The target is a hotdog fold thioesterase from Alphaproteobacteria, and the sequence considered here may be a single domain of the protein. Its site consists mainly of β-strands and their adjoining loops, against which a 63-residue minibinder lays two helices.

Target sequence: MDDLERARHFIAVIPHCAALGITVEDVGIGRAVLALPYDPRLVGDPATGVIAGGAVSVLMDSACGAAVMAHPEARGLTATIDLRIDYMRAATPGQRIVTHAECHHVTQHVAFVRATAHDDDAARPVATAAGTFTIIREGA

Starting binder: HSFFFFFAGSSSLRKLSADKLEFFRKVLKDLKENGDGISPEDIETAERKMEEFIEEEEKELFQ

The two are predicted to dock like this:
């Protein structure tokens, strides 16, 4: 099973990722690209059709976790310590949201991440995030 | 397989809380000692969250 297939299998069995329809688009060394499809059930503002910020948060947290698991020094279990998300603009209704996450630094027990989420306009982020995850090396 | 580490507690997991507490203290020590080159905000926020996790686990152990 290659890394992309493994990541897709893992994301598909996480209940909140499955419920939101989150997909894995790509994985690399310490990197992951995940997508959230537009689903009217996830609308936070019925007047505009804008997706609820909570769905974007789950997408970005899952992408960061996937990036940590894709890092050669951090394979195994991971958990979110903190993820701070800056919402820059509403995502365009009808468009899927794509998050590019990177694990950019690793210590013995901590992985440091950043991510950017966008709709079809990749030059204008919907949200950005930075944070930290645990690394559980034993049992991996 | 890999997935998010979950801190959801129940009384049946009290024996495991000591192992979690030891791990949390290792994570906190790592943040304090190995944060060079990382945003101070990231380090400070992670330290504060780990202190919260440690406090909650200590309460679980001593009730």
């Amino acid at each position: 099973m290659d890394d992309l297939e493994r990541a897709r299998h893992f994301i598909a069995v996480i209940p909140h990722c499955a419920a939101l329809g989150i997909t894995v688009e790509d994985v690399g060394i310490g990197r992951a690209v995940l997508a959230l499809p537009y689903d009217p059930r996830l609308v936070g503002d019925p007047a505009t059709g804008v997706i609820a910020g909570g769905a974007v948060s789950v997408l970005m947290d899952s992408a960061c976790g996937a990036a940590v698991m894709a890092h050669p020094e951090a394979r195994g279990l991971t958990a979110t310590i903190d993820l701070r998300i800056d919402y820059m603009r509403a995502a365009t209704p009808g468009q899927r949201i794509v998050t590019h996450a990177e694990c950019h630094h690793v210590t013995q027990h901590v992985a440091f991440v950043r991510a950017t989420a966008h709709d079809d306009d990749a030059a204008r982020p919907v949200a950005t995030a930075a944070g930290t995850f645990t690394i559980i090396r034993e049992g991996a | 397989h890999s997935f998010f580490f979950f801190f959801a507690g129940s009384s049946s997991l009290r024996k495991l809380s000591a192992d979690k507490l030891e791990f949390f203290r290792k994570v906190l020590k790592d943040l304090k000692e190995n944060g060079d080159g990382i945003s101070p905000e990231d380090i400070e926020t992670a330290e504060r969250k780990m202190e919260e996790f440690i406090e909650e686990e200590e309460k679980e152990l001593f009730q």

All structures and binding outcomes described here are computed, not measured.

In the starting model, the binder's first helix places Phe23 against target Thr134 and Ile136, and Leu31 against Val110. Binder Asp30 hydrogen bonds to target Thr107 and the backbone of Gln108 and His109. From the binder's connecting loop, Ile38 rests on target His105 and Phe112. In its second helix, Glu41 and Asp42 form salt bridges with target Arg84, while Ile43 meets target Phe112, Thr45 meets Asp82 and Arg84, Ala46 meets Thr132, and Lys49 and Met50 meet Ile81. Each mutant is made from, and compared with, the best design so far, called the baseline.

For D30Q, D42L and M50I together, predicted binding to the target is far lower. The mutant cannot be placed reliably, so its new contacts are unknown. The changes lengthen and neutralize the side chain facing the target's Thr107 loop, remove a charge paired with target Arg84, and put a β-branched residue beside target Ile81. Any of these could contribute, and none is kept.

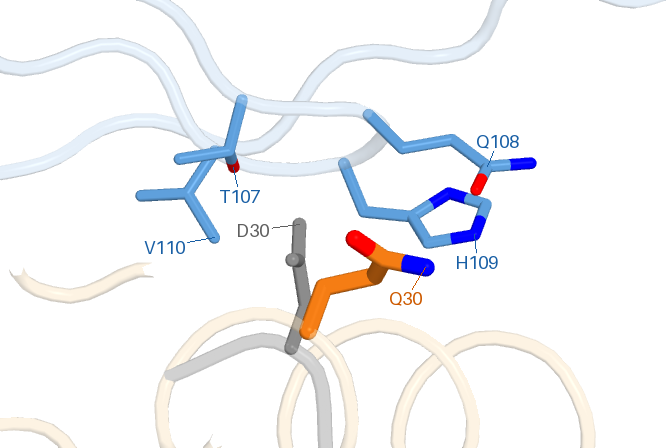
D30Q laid onto the earlier pose, with the old side chain in gray, the new one in orange, and target Thr107, Gln108, His109 and Val110 in blue. The close-ups each come from a single predicted structure, whose polar contacts are dashed; the discussion ignores those that don't recur across predictions.

When the D42Q mutant is examined, the result is a predicted gain over the baseline. Binder Asp42 pairs with target Arg84, whereas Gln42 hydrogen bonds to target Thr132 and the backbone of Gly131. Glutamine reaches farther and can donate hydrogen bonds, which plausibly suits this strand better than a short carboxylate. Elsewhere, binder Phe3, Phe4 and Asn34 gain contact with target Ile14, Ala79 and Thr107, respectively, and binder Thr45 leaves Arg84. D42Q enters the baseline.

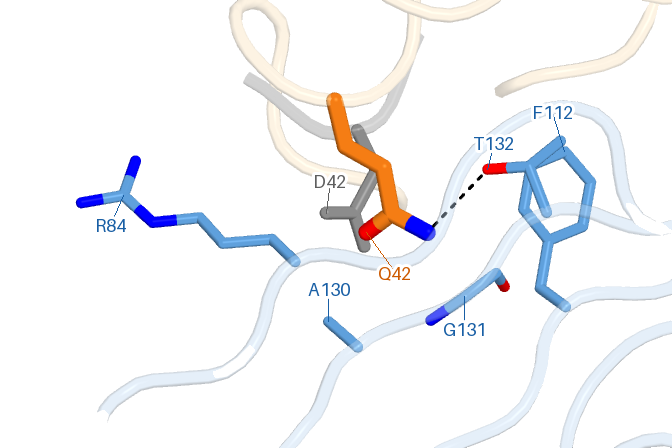
D42Q with target Arg84, Phe112, Ala130, Gly131 and Thr132.

For the mutant combining D30L, D36S and T45N, binding is expected to deteriorate sharply. No dependable pose emerges. In the baseline, binder Asp36 only grazes target His105 and Thr45 lies against target Asp82, while Asp30 makes hydrogen bonds that a leucine side chain cannot. Their loss is a likely cause, although this mutant does not separate the three changes, and all are discarded.

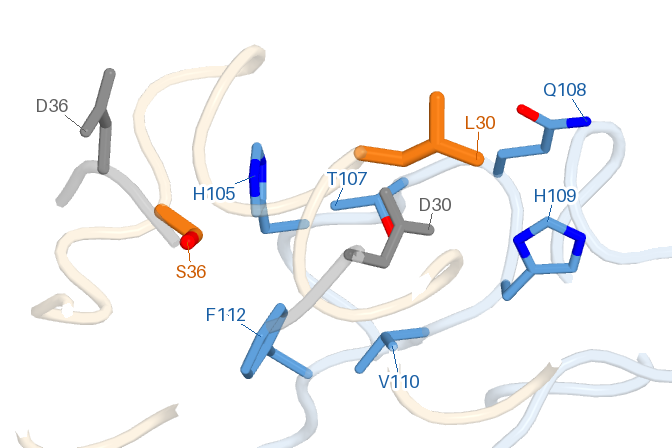
D30L and D36S laid onto the earlier pose, with target His105, Thr107 to Val110, and Phe112.

In a word, the prediction for F7M is neutral. Phe7, in the binder's N-terminal loop, packs against target Ile136, which the methionine hardly reaches. Binder Phe3 moves from target Ile14 to Thr134, and Phe4 loses target Ala79. The loop thus seems able to exchange contacts at little cost, and the baseline retains Phe7.

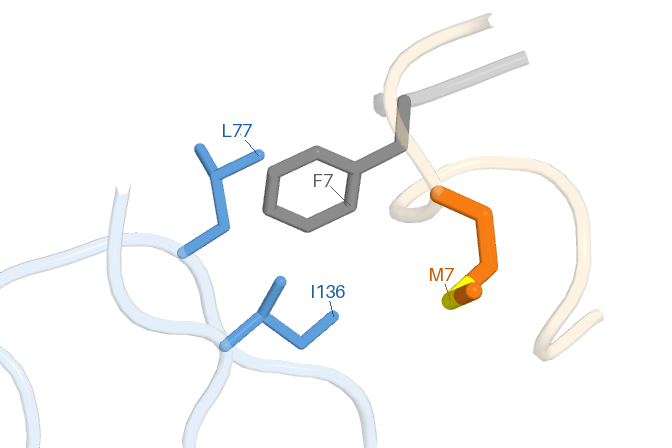
F7M with target Leu77 and Ile136.

For D30S, modelled binding is much lower. The binder no longer has a well-defined position, and here the loss can be assigned to one change. Serine can hydrogen bond, but it is shorter than aspartate and uncharged, so it probably cannot engage target Thr107 and the backbone of Gln108 and His109 together. Asp30 stays.

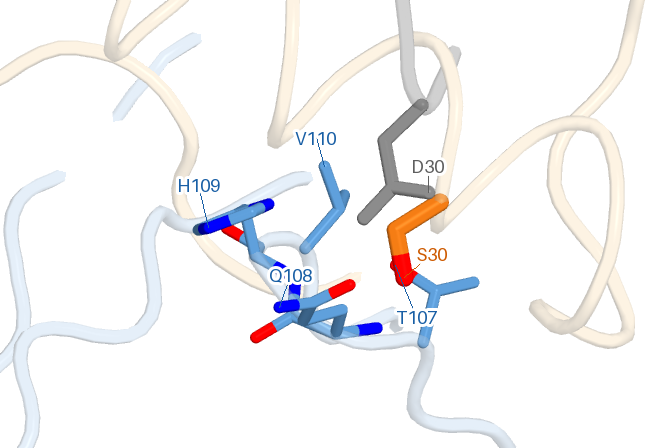
D30S laid onto the earlier pose, with target Thr107, Gln108, His109 and Val110.

Examination of T45R yields a gain in predicted binding over the baseline. Thr45, in the binder's second helix, simply rests against target Asp82, whereas Arg45 forms a salt bridge with it and also lies along target Arg84. The long, positive side chain appears to supply both a complementary charge and added packing. Binder Lys49 gives up a salt bridge to the same aspartate, and Phe3 loses target Ile14, but these costs are apparently outweighed. T45R is carried forward with D42Q.

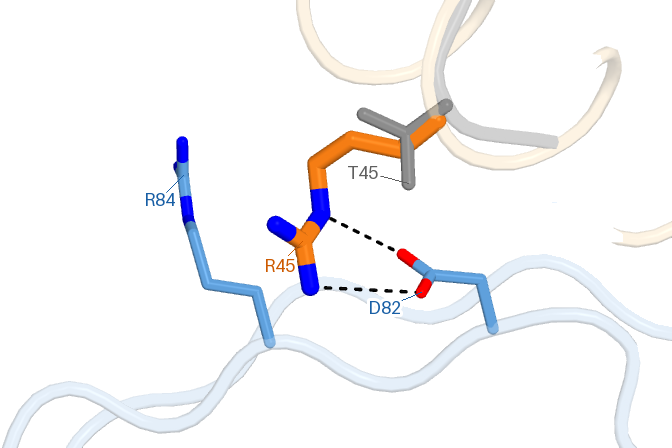
T45R with target Asp82 and Arg84.

With S2D, F4Q and E41N, binding is predicted to persist about unchanged. Binder Ser2 and Phe4 only brush the target around Thr80, and their replacements make no lasting contact. Asn41 remains marginally in touch with target Arg84 but lacks the salt bridge of Glu41. That bridge may be dispensable, or its loss may be offset as binder Phe3 and Phe6 settle on target Thr134 and Leu77. The changes are not adopted.

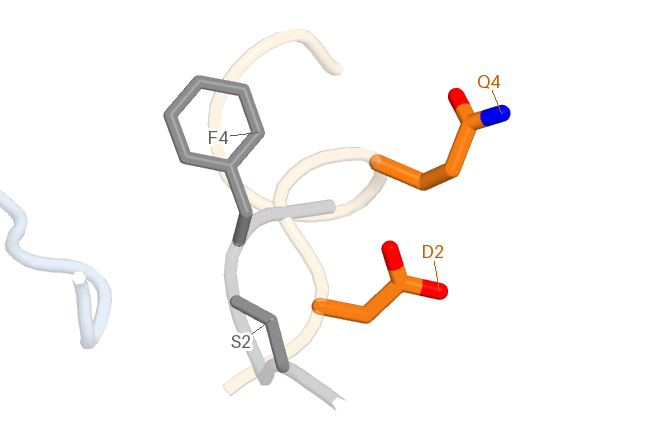
F4Q and S2D, with the old binder laid onto the new pose.

Taken together, F4N, F23L and K49Y are best summed up as far worse in prediction. Binder Asn4 loses the faint contact of Phe4 with target Ala79 and Thr80. Leu23 keeps target Ile136 but not Thr134, Tyr49 lies on target Asp82 where the lysine meets Ile81, and the whole pose shifts. Reduced packing at position 23 and a bulky ring at position 49 are both plausible causes, but neither is tested alone. The baseline stands.

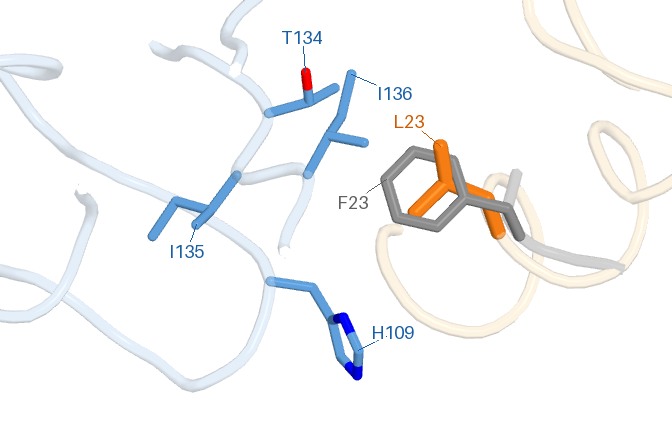
F23L with target His109, Thr134, Ile135 and Ile136.

For K49Q, computed binding is steady. Binder Gln49 packs against target Ile81 as the lysine does, suggesting that this contact depends on the aliphatic part of the side chain more than on its charge. The salt bridge between binder Glu41 and target Arg84 also disappears without evident penalty. Lys49 is retained.

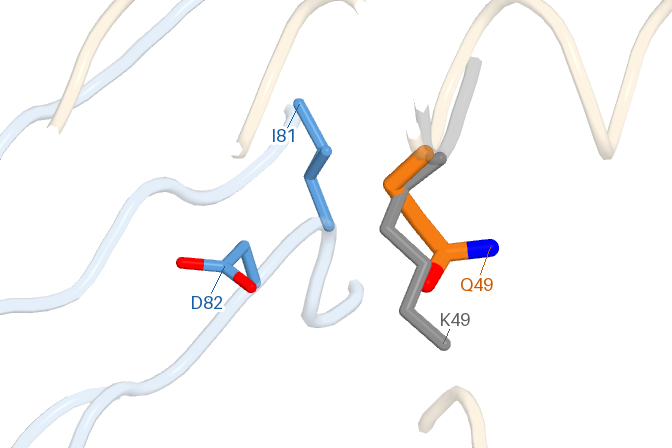
K49Q with target Ile81 and Asp82.

When D30N is examined, the result is a large predicted loss relative to the baseline. Binder Asp30 hydrogen bonds to the target's Thr107 loop and rests against His109 and Val110, but the mutant has no trustworthy pose. Asparagine is nearly the same size, so shape alone seems insufficient. The likely requirement is a charged carboxylate, whose oxygens can both accept hydrogen bonds from the loop. The change is dropped.

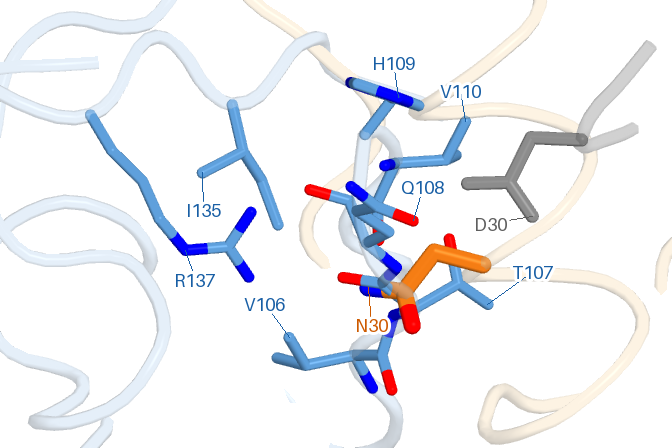
D30N laid onto the earlier pose, with target Val106 to Val110, Ile135 and Arg137.

For the F3N mutant, binding is expected to remain much as it is. Binder Phe3 skims target Ala79 and Thr80, while Asn3 makes a similarly slight approach to target Phe10, and the bridge from binder Glu41 to target Arg84 is again lost. The ring, whose partners vary between models, appears to contribute little. The baseline is unaltered.

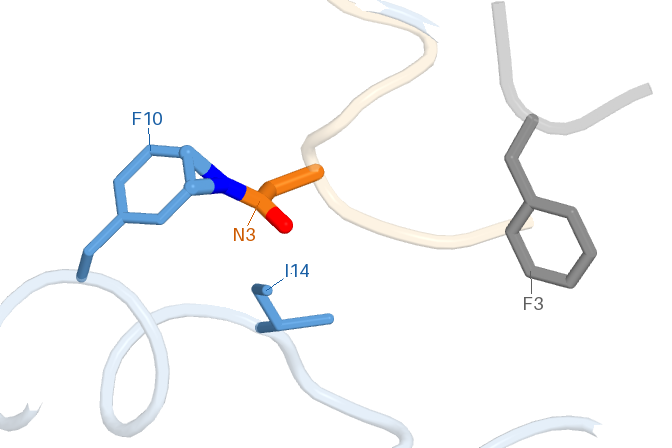
F3N with target Phe10 and Ile14, the old binder laid onto the new pose.

The computed effect of A8S is, in short, neutral. Neither alanine nor serine holds a stable target contact from this position in the binder's loop, so the added hydroxyl has no evident partner. The pose shifts, which the contacts do not explain, and Ala8 is kept.

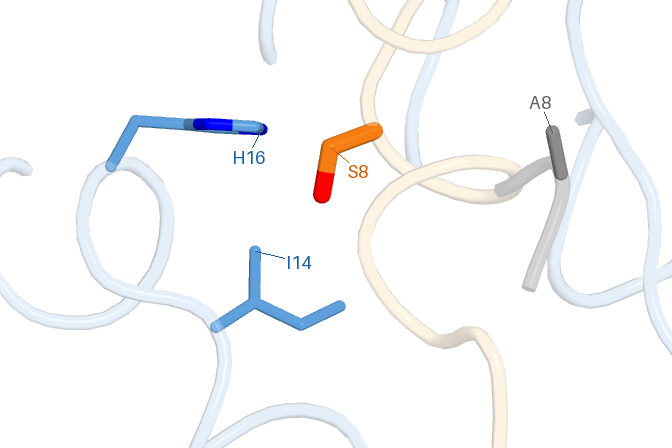
A8S with target Ile14 and His16, the old binder laid onto the new pose.

For D36S, predicted binding holds level. In the binder's connecting loop, aspartate and serine alike only graze target His105. This tolerance suggests that the earlier loss with D30L, D36S and T45N arises from the other changes, most plausibly D30L. Asp36 remains in the baseline.

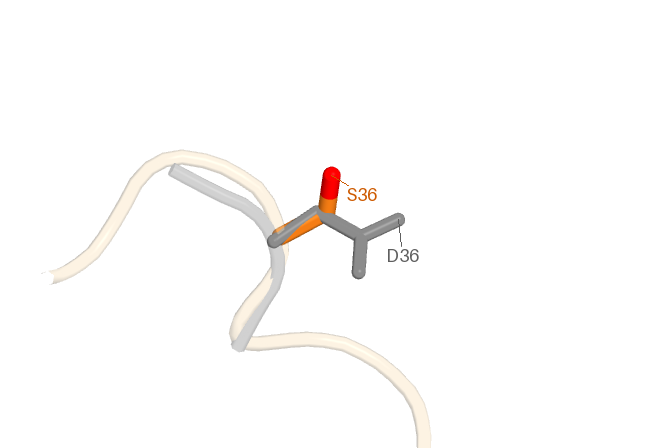
The D36S change in close-up.

Examining K15D, N34D and F53W together gives a predicted gain over the baseline. Binder position 15 has no persistent target contact before or after. Asp34, in the first helix, preserves the packing of Asn34 on target Thr107 and adds a backbone hydrogen bond to target His105. In the second helix, Trp53 lies against target Thr80 and Ile81, which the smaller Phe53 scarcely reaches. Binder Phe23, Val27 and Asp30 also gain packing on target His109, Val110 and Thr107, respectively. The larger ring and a more closely seated first helix may both help, but the credit cannot be divided. All three changes are carried forward.

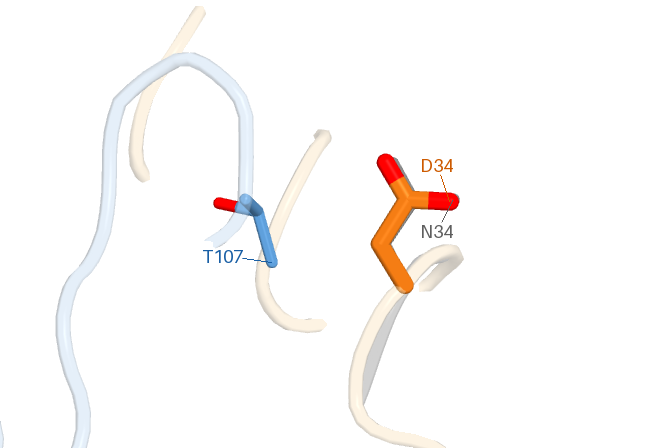
N34D with target Thr107.

For F7L, modelled binding persists essentially unchanged. In this baseline, binder Phe7 has only a glancing contact with target Phe10, and Leu7 has no consistent partner. As with methionine, removing the ring seems to cost little, and the change is not taken up.

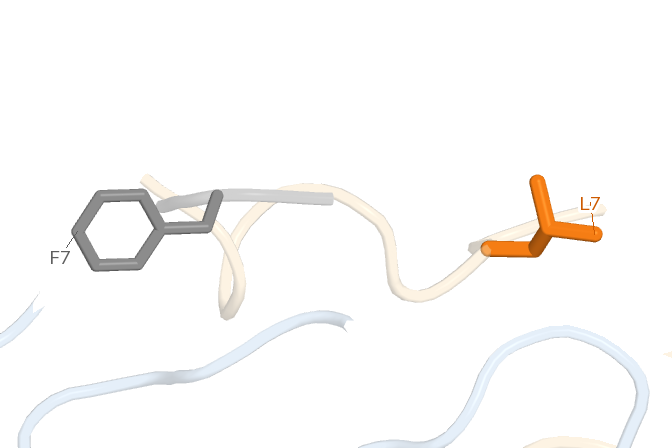
F7L, with the old binder laid onto the new pose.

The prediction for K20R can be summarized as neutral. Position 20 lies in the binder's first helix, but neither lysine nor arginine engages the target steadily. An exchange that conserves charge outside the interface presumably has little to act on, and Lys20 stays.

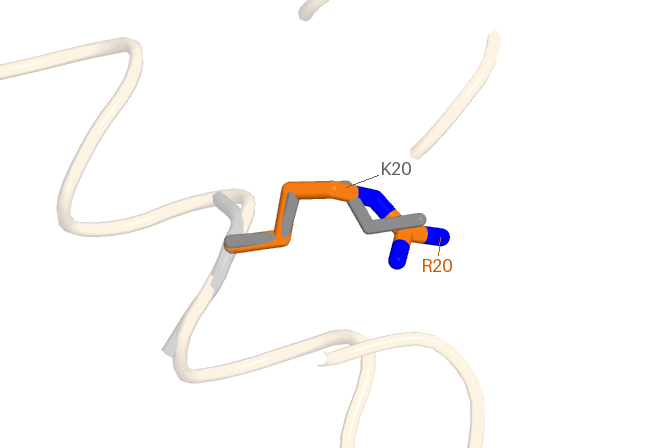
The K20R change in close-up.

The best design overall carries K15D, N34D, D42Q, T45R and F53W. It is predicted to bind far better than the starting binder, and its interface is modelled with confidence.

Final binder: HSFFFFFAGSSSLRDLSADKLEFFRKVLKDLKEDGDGISPEQIERAERKMEEWIEEEEKELFQ

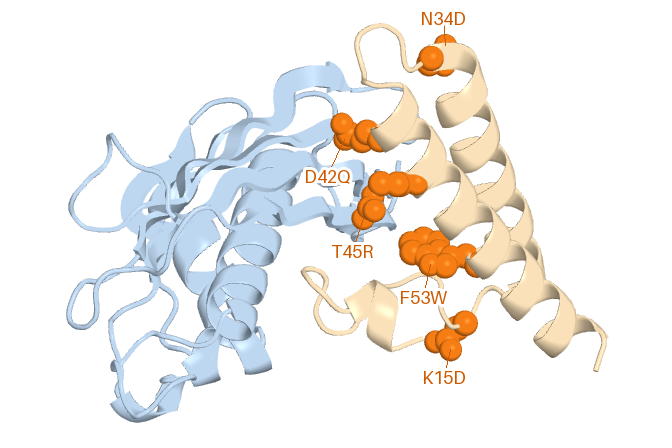
The final complex, with the target in pale blue, the binder in pale orange, and side chains that differ from the start as orange spheres.

The predictions favor, most clearly, an aspartate at binder position 30, hydrogen bonded to target Thr107 and the backbone of Gln108 and His109. On the second helix, they prefer glutamine at 42, which reaches target Gly131 and Thr132, and arginine at 45, which pairs with target Asp82. Nonpolar packing surrounds these polar contacts: binder Phe23 on target His109, Thr134 and Ile136; Val27, Leu31, Ile38 and Ile43 across target Val110 and Phe112; Ala46 on target Thr132; and Met50 on target Ile81. None of these packing residues is varied alone, so their importance is inferred from the models. Tryptophan at 53 and aspartate at 34 are favored as part of a group that includes K15D.

The predictions argue against replacing Asp30, even with asparagine or serine, and against the combination of F4N, F23L and K49Y. They are largely indifferent to the other changes tried near the binder's N-terminus, to those at positions 20 and 36, and to the loss of charge in E41N and K49Q. In these models, the target chiefly rewards helical side chains whose reach, charge and hydrogen bonding match its Thr107 loop and the neighboring strands.